# Fitting a minibinder to a Streptomyces carrier domain

A phenylalanine on one of the target's helices offers its broad, oily ring to several binder side chains at once. It belongs to a carrier domain-containing protein from Streptomyces, and the sequence here may be just one domain of that protein.

Target sequence: MARTVRRIWADVLEVDIASIDLHHSDFFELGGYSLLALQSIGRLLAEYGVDEVASVELEGALLNRLFEDATPMAQAECLVAGGHGGAAPGGDAGP

The starting minibinder, 91 residues long: SKLANFILLYLLVLANQVGIRLRVVAVEAYGNRAIVEYEDGTRIIDDYRVDPSDPDLVYNIIRIEKDGVVIERRNAIMRRKEKGGYRVIKQ

Computed backbone of the complex, before any changes:
């Protein structure tokens, strides 16, 4: 999940994905700001197929976590705590 | 500025906490004022001040306005962290 956050941040912030450390890179030090935070969180919610109702609450949690700890790992941990971790889109590939 | 970025982010967090579920249509920061505006015309306004004796300490005086009427007021104190960013220490 943290690798997905890094990929989205690289795209939104227009920086090299290799320059982003999952544990130490700070969204705002990479050039992020409030509207880009909304954009990155929106893409992250869409990536994991979070429905519209759940997205309202999870967006708030992700914004708050970004304010407190602006690392990719912190965003991933927030998603896991919300029950949205680990599953790939379309992970219902029968037996 | 970095301070304005964190102020605007905090206002988004606060909006979510007070139940605003609308789309942001504008953000603005100038002087000692930060504003977030929503699609229905609701505005969150922070008239913030850095403590004159402690440059790491920021006082936030916040109001939420709809149709020219103040519908909520909040105060918050932030402190700049050593590694960058801000932490709310009182609200």
């Amino acid at each position: 999940m943290a690798r997905t956050v890094r990929r989205i941040w690289a795209d939104v912030l227009e920086v090299d994905i290799a320059s982003i450390d999952l544990h130490h890179s700070d969204f705002f030090e990479l050039g992020g700001y409030s509207l880009l935070a909304l954009q990155s969180i929106g893409r992250l919610l869409a990536e994991y197929g979070v429905d519209e109702v759940a997205s309202v609450e999870l967006e708030g949690a992700l914004l708050n976590r970004l304010f407190e700890d602006a690392t990719p790992m912190a965003q991933a941990e927030c998603l896991v705590a919300g029950g949205h971790g680990g599953a790939a889109p379309g992970g219902d590939a029968g037996p | 500025s970095k301070l304005a970025n964190f102020i605007l982010l905090y206002l988004l967090v606060l909006a979510n906490q007070v139940g605003i579920r609308l789309r942001v249509v504008a953000v603005e920061a100038y002087g000692n004022r930060a504003i977030v505006e929503y699609e229905d015309g609701t505005r969150i306004i922070d008239d913030y001040r850095v403590d004159p004796s402690d440059p790491d300490l920021v006082y936030n005086i916040i109001r939420i306005e709809k149709d020219g009427v103040v519908i909520e007021r909040r105060n918050a104190i932030m402190r700049r962290k050593e590694k960058g960013g801000y932490r709310v220490i009182k609200q």

That ring is the target's Phe67. Together with Phe28 and Leu63 it forms a hydrophobic patch, with Leu35 and Leu38 providing more nonpolar surface nearby. The binder lays its first helix across the site, using Phe6, Leu9, Leu12 and Val13. Its Val24 and Val27 meet the target's Leu35, while its fifth and sixth strands approach Phe67.

All structures and binding outcomes below are computed predictions, and none was measured in a laboratory. Each step mutates the incumbent, the best design so far, and is judged against it.

## 1. What does Phe6→Tyr do?

The mutant is predicted to bind better and becomes the incumbent. Binder position 6, in the first helix, rests against the target's Phe28 and Phe67 with either ring. Tyrosine keeps that aromatic packing and adds a hydroxyl, which may suit the polar edge of the patch near the target's Asp26.

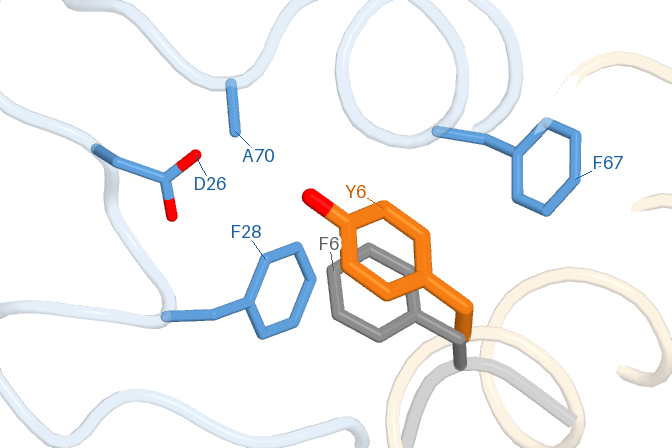
Phe6→Tyr, with the old side chain in gray, the new one in orange, and the target's Asp26, Phe28, Phe67 and Ala70 in blue. These views use one predicted model apiece and draw its polar contacts as dashes; the text counts only contacts that most of the models share.

## 2. How does Val13→Leu fare?

It ranks about the same, so valine stays. From the first helix, valine touches the target's Leu63 and Asn64, and the longer leucine also reaches Gly60. Elsewhere, binder Asn5 gains contact with target Tyr33, and binder Asn16 forms a hydrogen bond to target Glu59. These additions bring no clear predicted benefit.

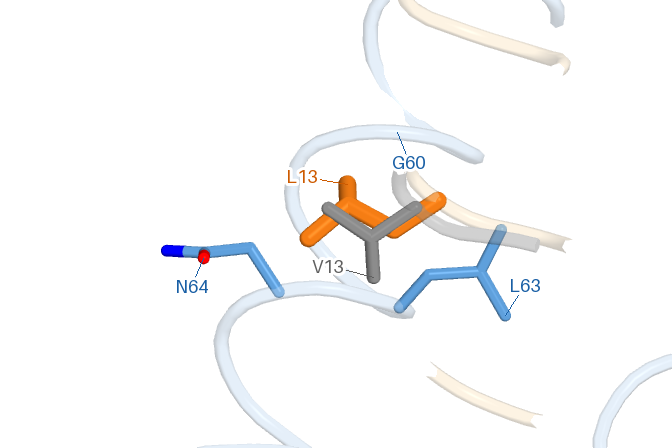
Val13→Leu beside the target's Gly60, Leu63 and Asn64.

## 3. What happens with Val24→Trp?

This variant underperforms badly in silico and is dropped. Val24 sits in a binder loop against the target's Leu35 and Leu38. With tryptophan there, the binder cannot be placed reliably on the target. A plausible reading is that the large indole overfills a space suited to a small aliphatic group.

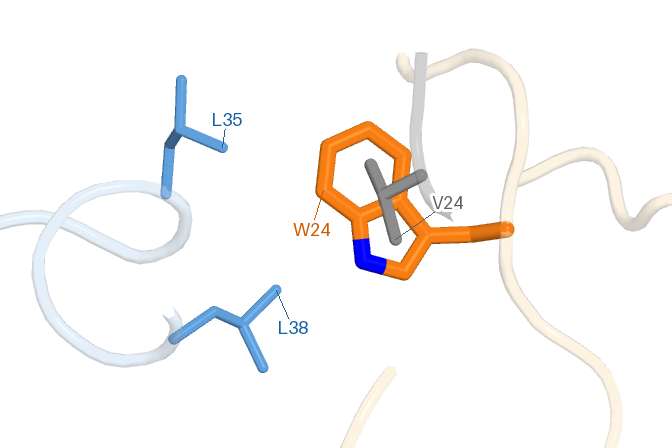
Val24→Trp with the target's Leu35 and Leu38.

## 4. Where does Val13→Thr rank?

It ranks far lower, and the incumbent stands. Threonine meets the target's Leu63 and Asn64 just as valine does, so the contacts alone do not explain the drop. The two have nearly the same shape, but threonine replaces a methyl with a hydroxyl, which is probably costly to bury against a leucine.

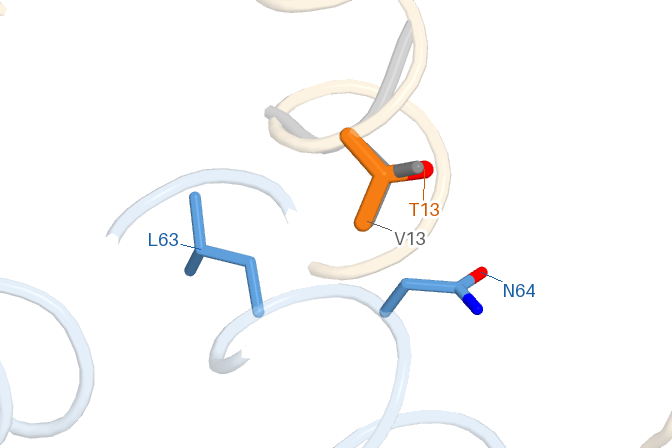
Val13→Thr next to the target's Leu63 and Asn64.

## 5. What about Val13→Ile?

Isoleucine outperforms valine in silico and is carried forward with Tyr6. It keeps the contacts with the target's Leu63 and Asn64 and adds Phe67, although binder Leu12 loses touch with Leu63. Isoleucine branches next to the backbone like valine but has an extra carbon. Since the equally large leucine makes no clear difference, the gain may come from directing that carbon toward Phe67.

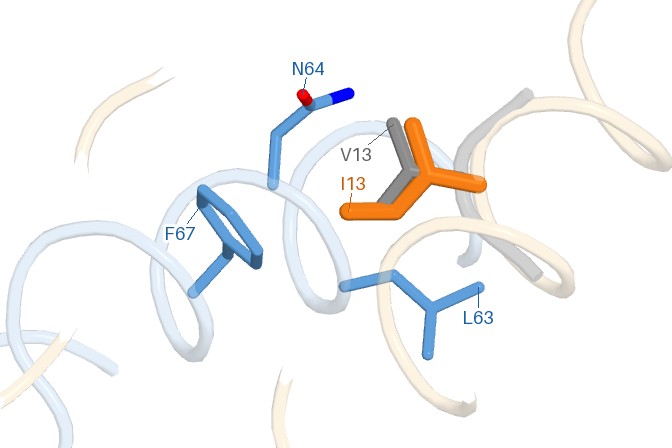
Val13→Ile among the target's Leu63, Asn64 and Phe67.

## 6. What is the effect of Leu9→Lys?

The mutation is computed to be strongly unfavorable, so leucine stays. In the incumbent, Leu9 projects from the first helix into the target's Phe28, Leu63, Leu66 and Phe67. The lysine variant has no dependable binding arrangement, probably because these nonpolar groups offer nothing to stabilize a buried charge.

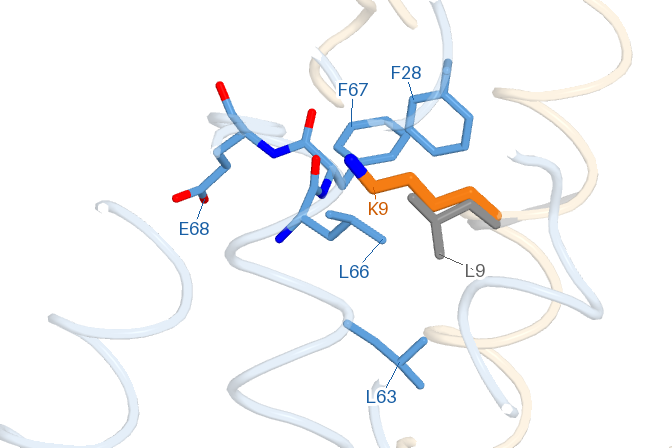
Leu9→Lys, overlaid on the incumbent's pose, with the target's Phe28, Leu63, Leu66, Phe67 and Glu68.

## 7. How do Leu9→Phe and Met78→Ser fare together?

The pair is predicted to bind far worse, and neither is kept. Leu9 normally fills the hydrophobic center, while Met78, on the binder's fifth strand, leans on target Phe67. The variant's placement is too uncertain to assign new contacts. Phenylalanine could crowd the center and serine could leave Phe67 less covered, but their effects cannot be separated.

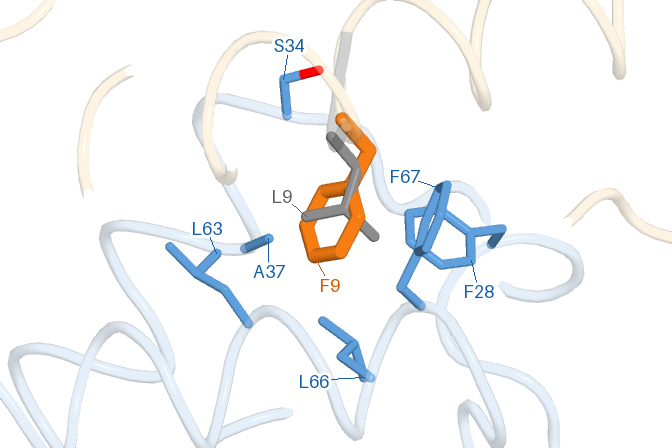
Leu9→Phe amid target residues including Phe28, Leu63, Leu66 and Phe67.

## 8. What does Val27→Gln change?

It ranks lower, leaving the incumbent in place. Val27, on the binder's first strand, lies against the target's Leu35. Glutamine keeps that contact and adds a hydrogen bond to target Ser34. That bond may not repay the cost of stripping water from a flexible amide and losing valine, which favors strands.

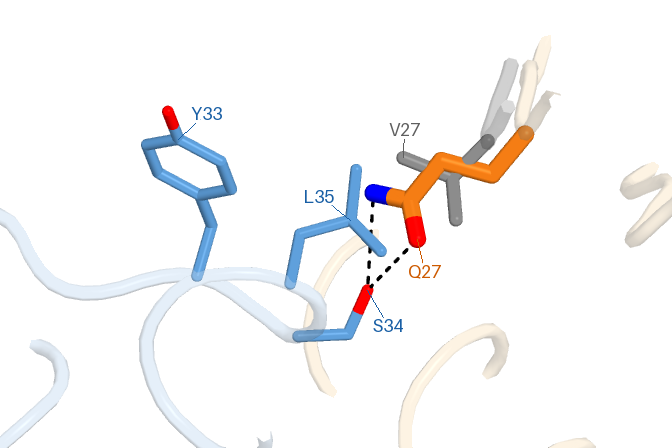
Val27→Gln near the target's Tyr33, Ser34 and Leu35.

## 9. What follows from Leu8→Gly?

Predicted binding is essentially unchanged, and Leu8 remains. This first-helix position only grazes the target's Ser34 with either residue. Removing the whole side chain has little effect, which suggests that it contributes little to the interface despite being next to Leu9.

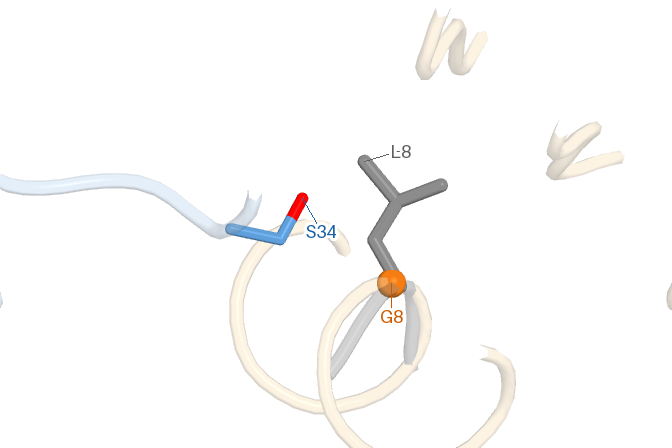
Leu8→Gly with the target's Ser34.

## 10. How does Tyr86→Gln compare?

It underperforms by a wide margin in silico and is discarded. Tyr86, on the binder's sixth strand, has only slight contact with target Phe67. Glutamine sits against that residue and forms a backbone-to-backbone hydrogen bond with it, so the contacts do not account for the loss. Perhaps the tyrosine ring helps support the binder's own structure.

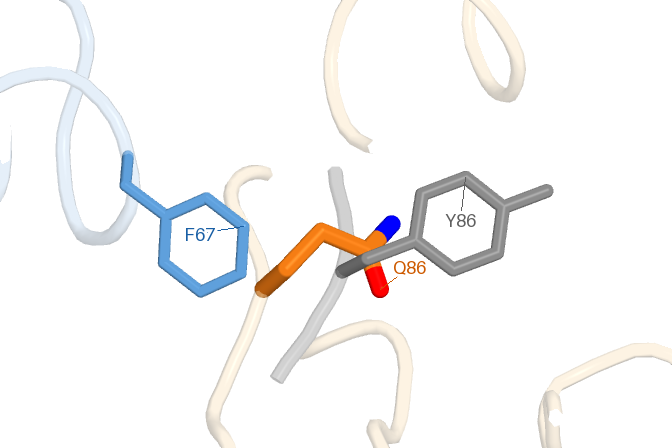
Tyr86→Gln beside the target's Phe67.

## 11. What comes of Gln17→Leu with Val24→Phe?

The double mutant ranks far lower and is set aside. In the incumbent, Gln17 of the first helix brushes target Asn64, and Val24 nestles against target Leu35 and Leu38. No trustworthy complex emerges after the change. An oversized ring at position 24 would echo step 3, though the mutation at 17 could also contribute.

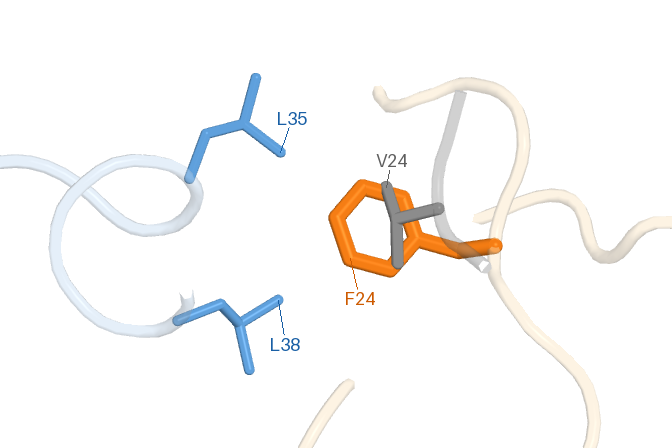
Val24→Phe alongside the target's Leu35 and Leu38.

## 12. What does Leu12→Ser do?

The serine variant is predicted to bind much worse, so Leu12 is retained. Leucine reaches from the first helix to the target's Ser34 and Leu38, and without it the binder's position becomes uncertain. Serine is short, polar and less suited to helices, so it may both remove packing and loosen the helix.

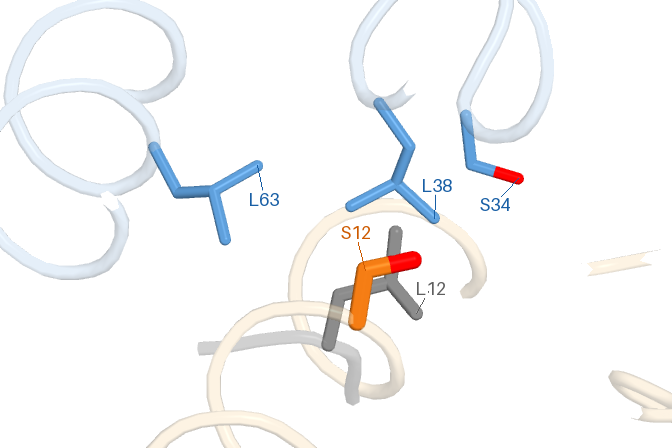
Leu12→Ser with the target's Ser34, Leu38 and Leu63.

## 13. Where does Tyr10→Leu land?

It ranks roughly level with the incumbent, which keeps Tyr10. Both side chains make only glancing contact with target Phe67 from the first helix. Neither the ring nor the hydroxyl appears essential at this peripheral position.

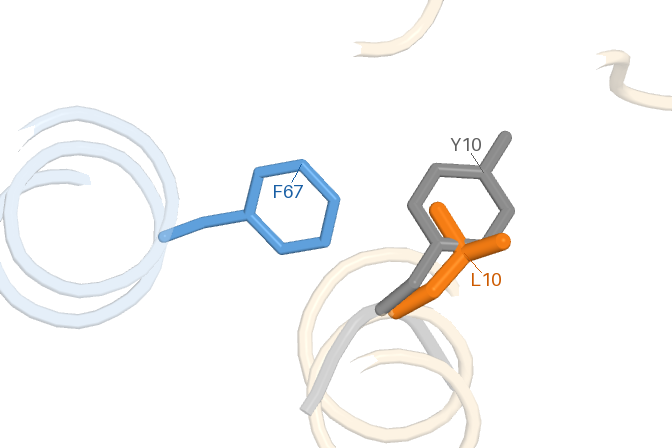
Tyr10→Leu near the target's Phe67.

## 14. What happens when Leu9→Glu joins Val24→Trp?

The combination is computed to be highly unfavorable and is not adopted. It replaces both the leucine facing the target's Phe28, Leu63, Leu66 and Phe67 and the valine facing Leu35 and Leu38, leaving no credible bound arrangement. Trp24 already ranks far lower alone in step 3, so glutamate's share is unknown, although a buried charge is likely to be costly.

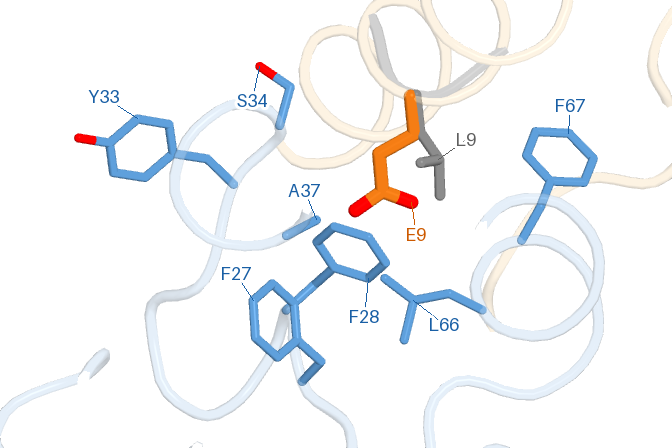
Leu9→Glu, overlaid on the incumbent's pose, with target residues including Phe28, Tyr33, Leu66 and Phe67.

## 15. How does Tyr6→Trp fare?

Tryptophan underperforms tyrosine in silico, and Tyr6 stays. Both contact the target's Phe28 and Phe67, so no lost partner explains the result. With phenylalanine also ranking below tyrosine, the position seems to prefer a single ring tipped with a hydroxyl.

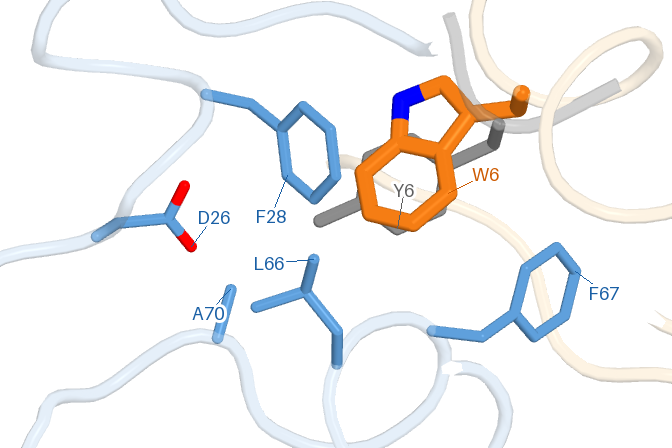
Tyr6→Trp among the target's Asp26, Phe28, Leu66, Phe67 and Ala70.

## 16. What do Val27→Gln and Met78→Tyr do together?

The pair is predicted to bind better, and both mutations are kept. Gln27 again preserves valine's contact with target Leu35 and hydrogen-bonds to Ser34, while Tyr78 takes methionine's place against target Phe67. Elsewhere, binder Lys2 meets target Glu29, and binder Tyr86 settles against Phe67 with a hydrogen bond between their backbones. Binder Val24 loses contact with target Leu38.

Gln27 alone ranks lower against this same incumbent in step 8, so adding Tyr78 turns the result around, possibly through ring-to-ring packing with Phe67. Tyr78 is never tried alone, so whether Gln27 helps or hinders in its company remains open.

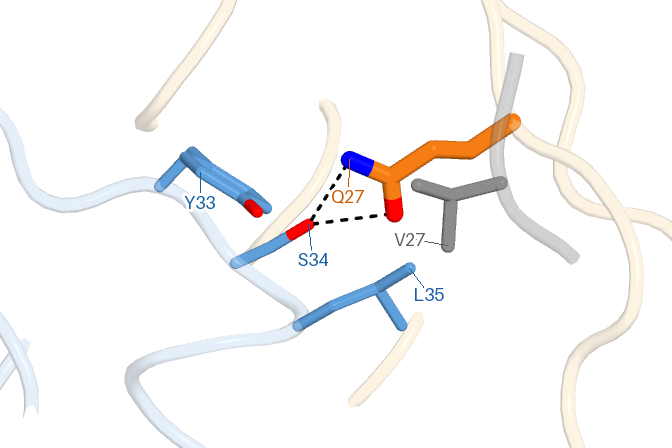
Val27→Gln with the target's Tyr33, Ser34 and Leu35.

## What this target wants from a binder

The best design overall: SKLANYILLYLLILANQVGIRLRVVAQEAYGNRAIVEYEDGTRIIDDYRVDPSDPDLVYNIIRIEKDGVVIERRNAIYRRKEKGGYRVIKQ

It carries Phe6→Tyr, Val13→Ile, Val27→Gln and Met78→Tyr, ranks far higher than the start, and has a confidently predicted interface.

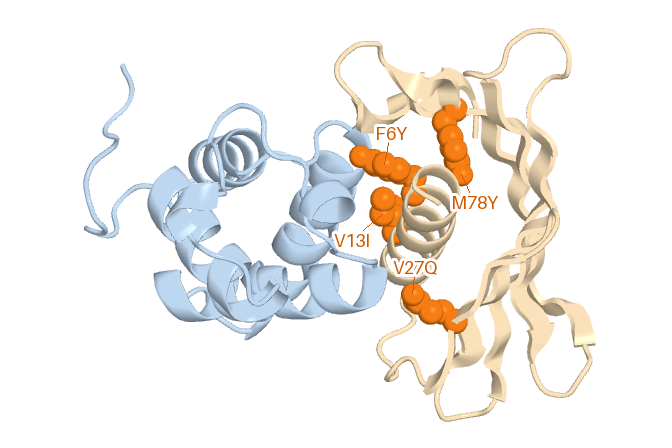
The final complex, with the target in pale blue, the binder in pale orange, and side chains that differ from the start as orange spheres.

The predictions favor a binder helix that covers the target's hydrophobic patch with closely fitted side chains. Leucine at binder position 9 occupies the center, against Phe28, Leu66 and Phe67. Leucine at 12 covers Ser34 and Leu38, and isoleucine at 13 spans Leu63, Asn64 and Phe67. Tyrosine at 6 touches both phenylalanines and, in the final model, hydrogen-bonds to the target's Asp26.

Beyond that helix, they favor tyrosines at binder positions 78 and 86 around the target's Phe67, and a compact valine at 24 against Leu35. Polar links complete the modelled interface, though their individual value is not established. Binder Lys2 forms a salt bridge with target Glu29, while binder Asn16, Gln27 and Lys81 hydrogen-bond to the target's Glu59, Ser34 and Glu68 backbone, respectively. Binder positions 8 and 10 tolerate the replacements tried.

In the binder, the predictions argue against a charge at 9, small polar residues at 12 or 13, tryptophan at 6, a bulky ring at 24 and glutamine at 86. Extra contacts alone do not reliably raise a design's rank. The favored design keeps the center nonpolar and snug, surrounds Phe67, and leaves polar groups at the edges.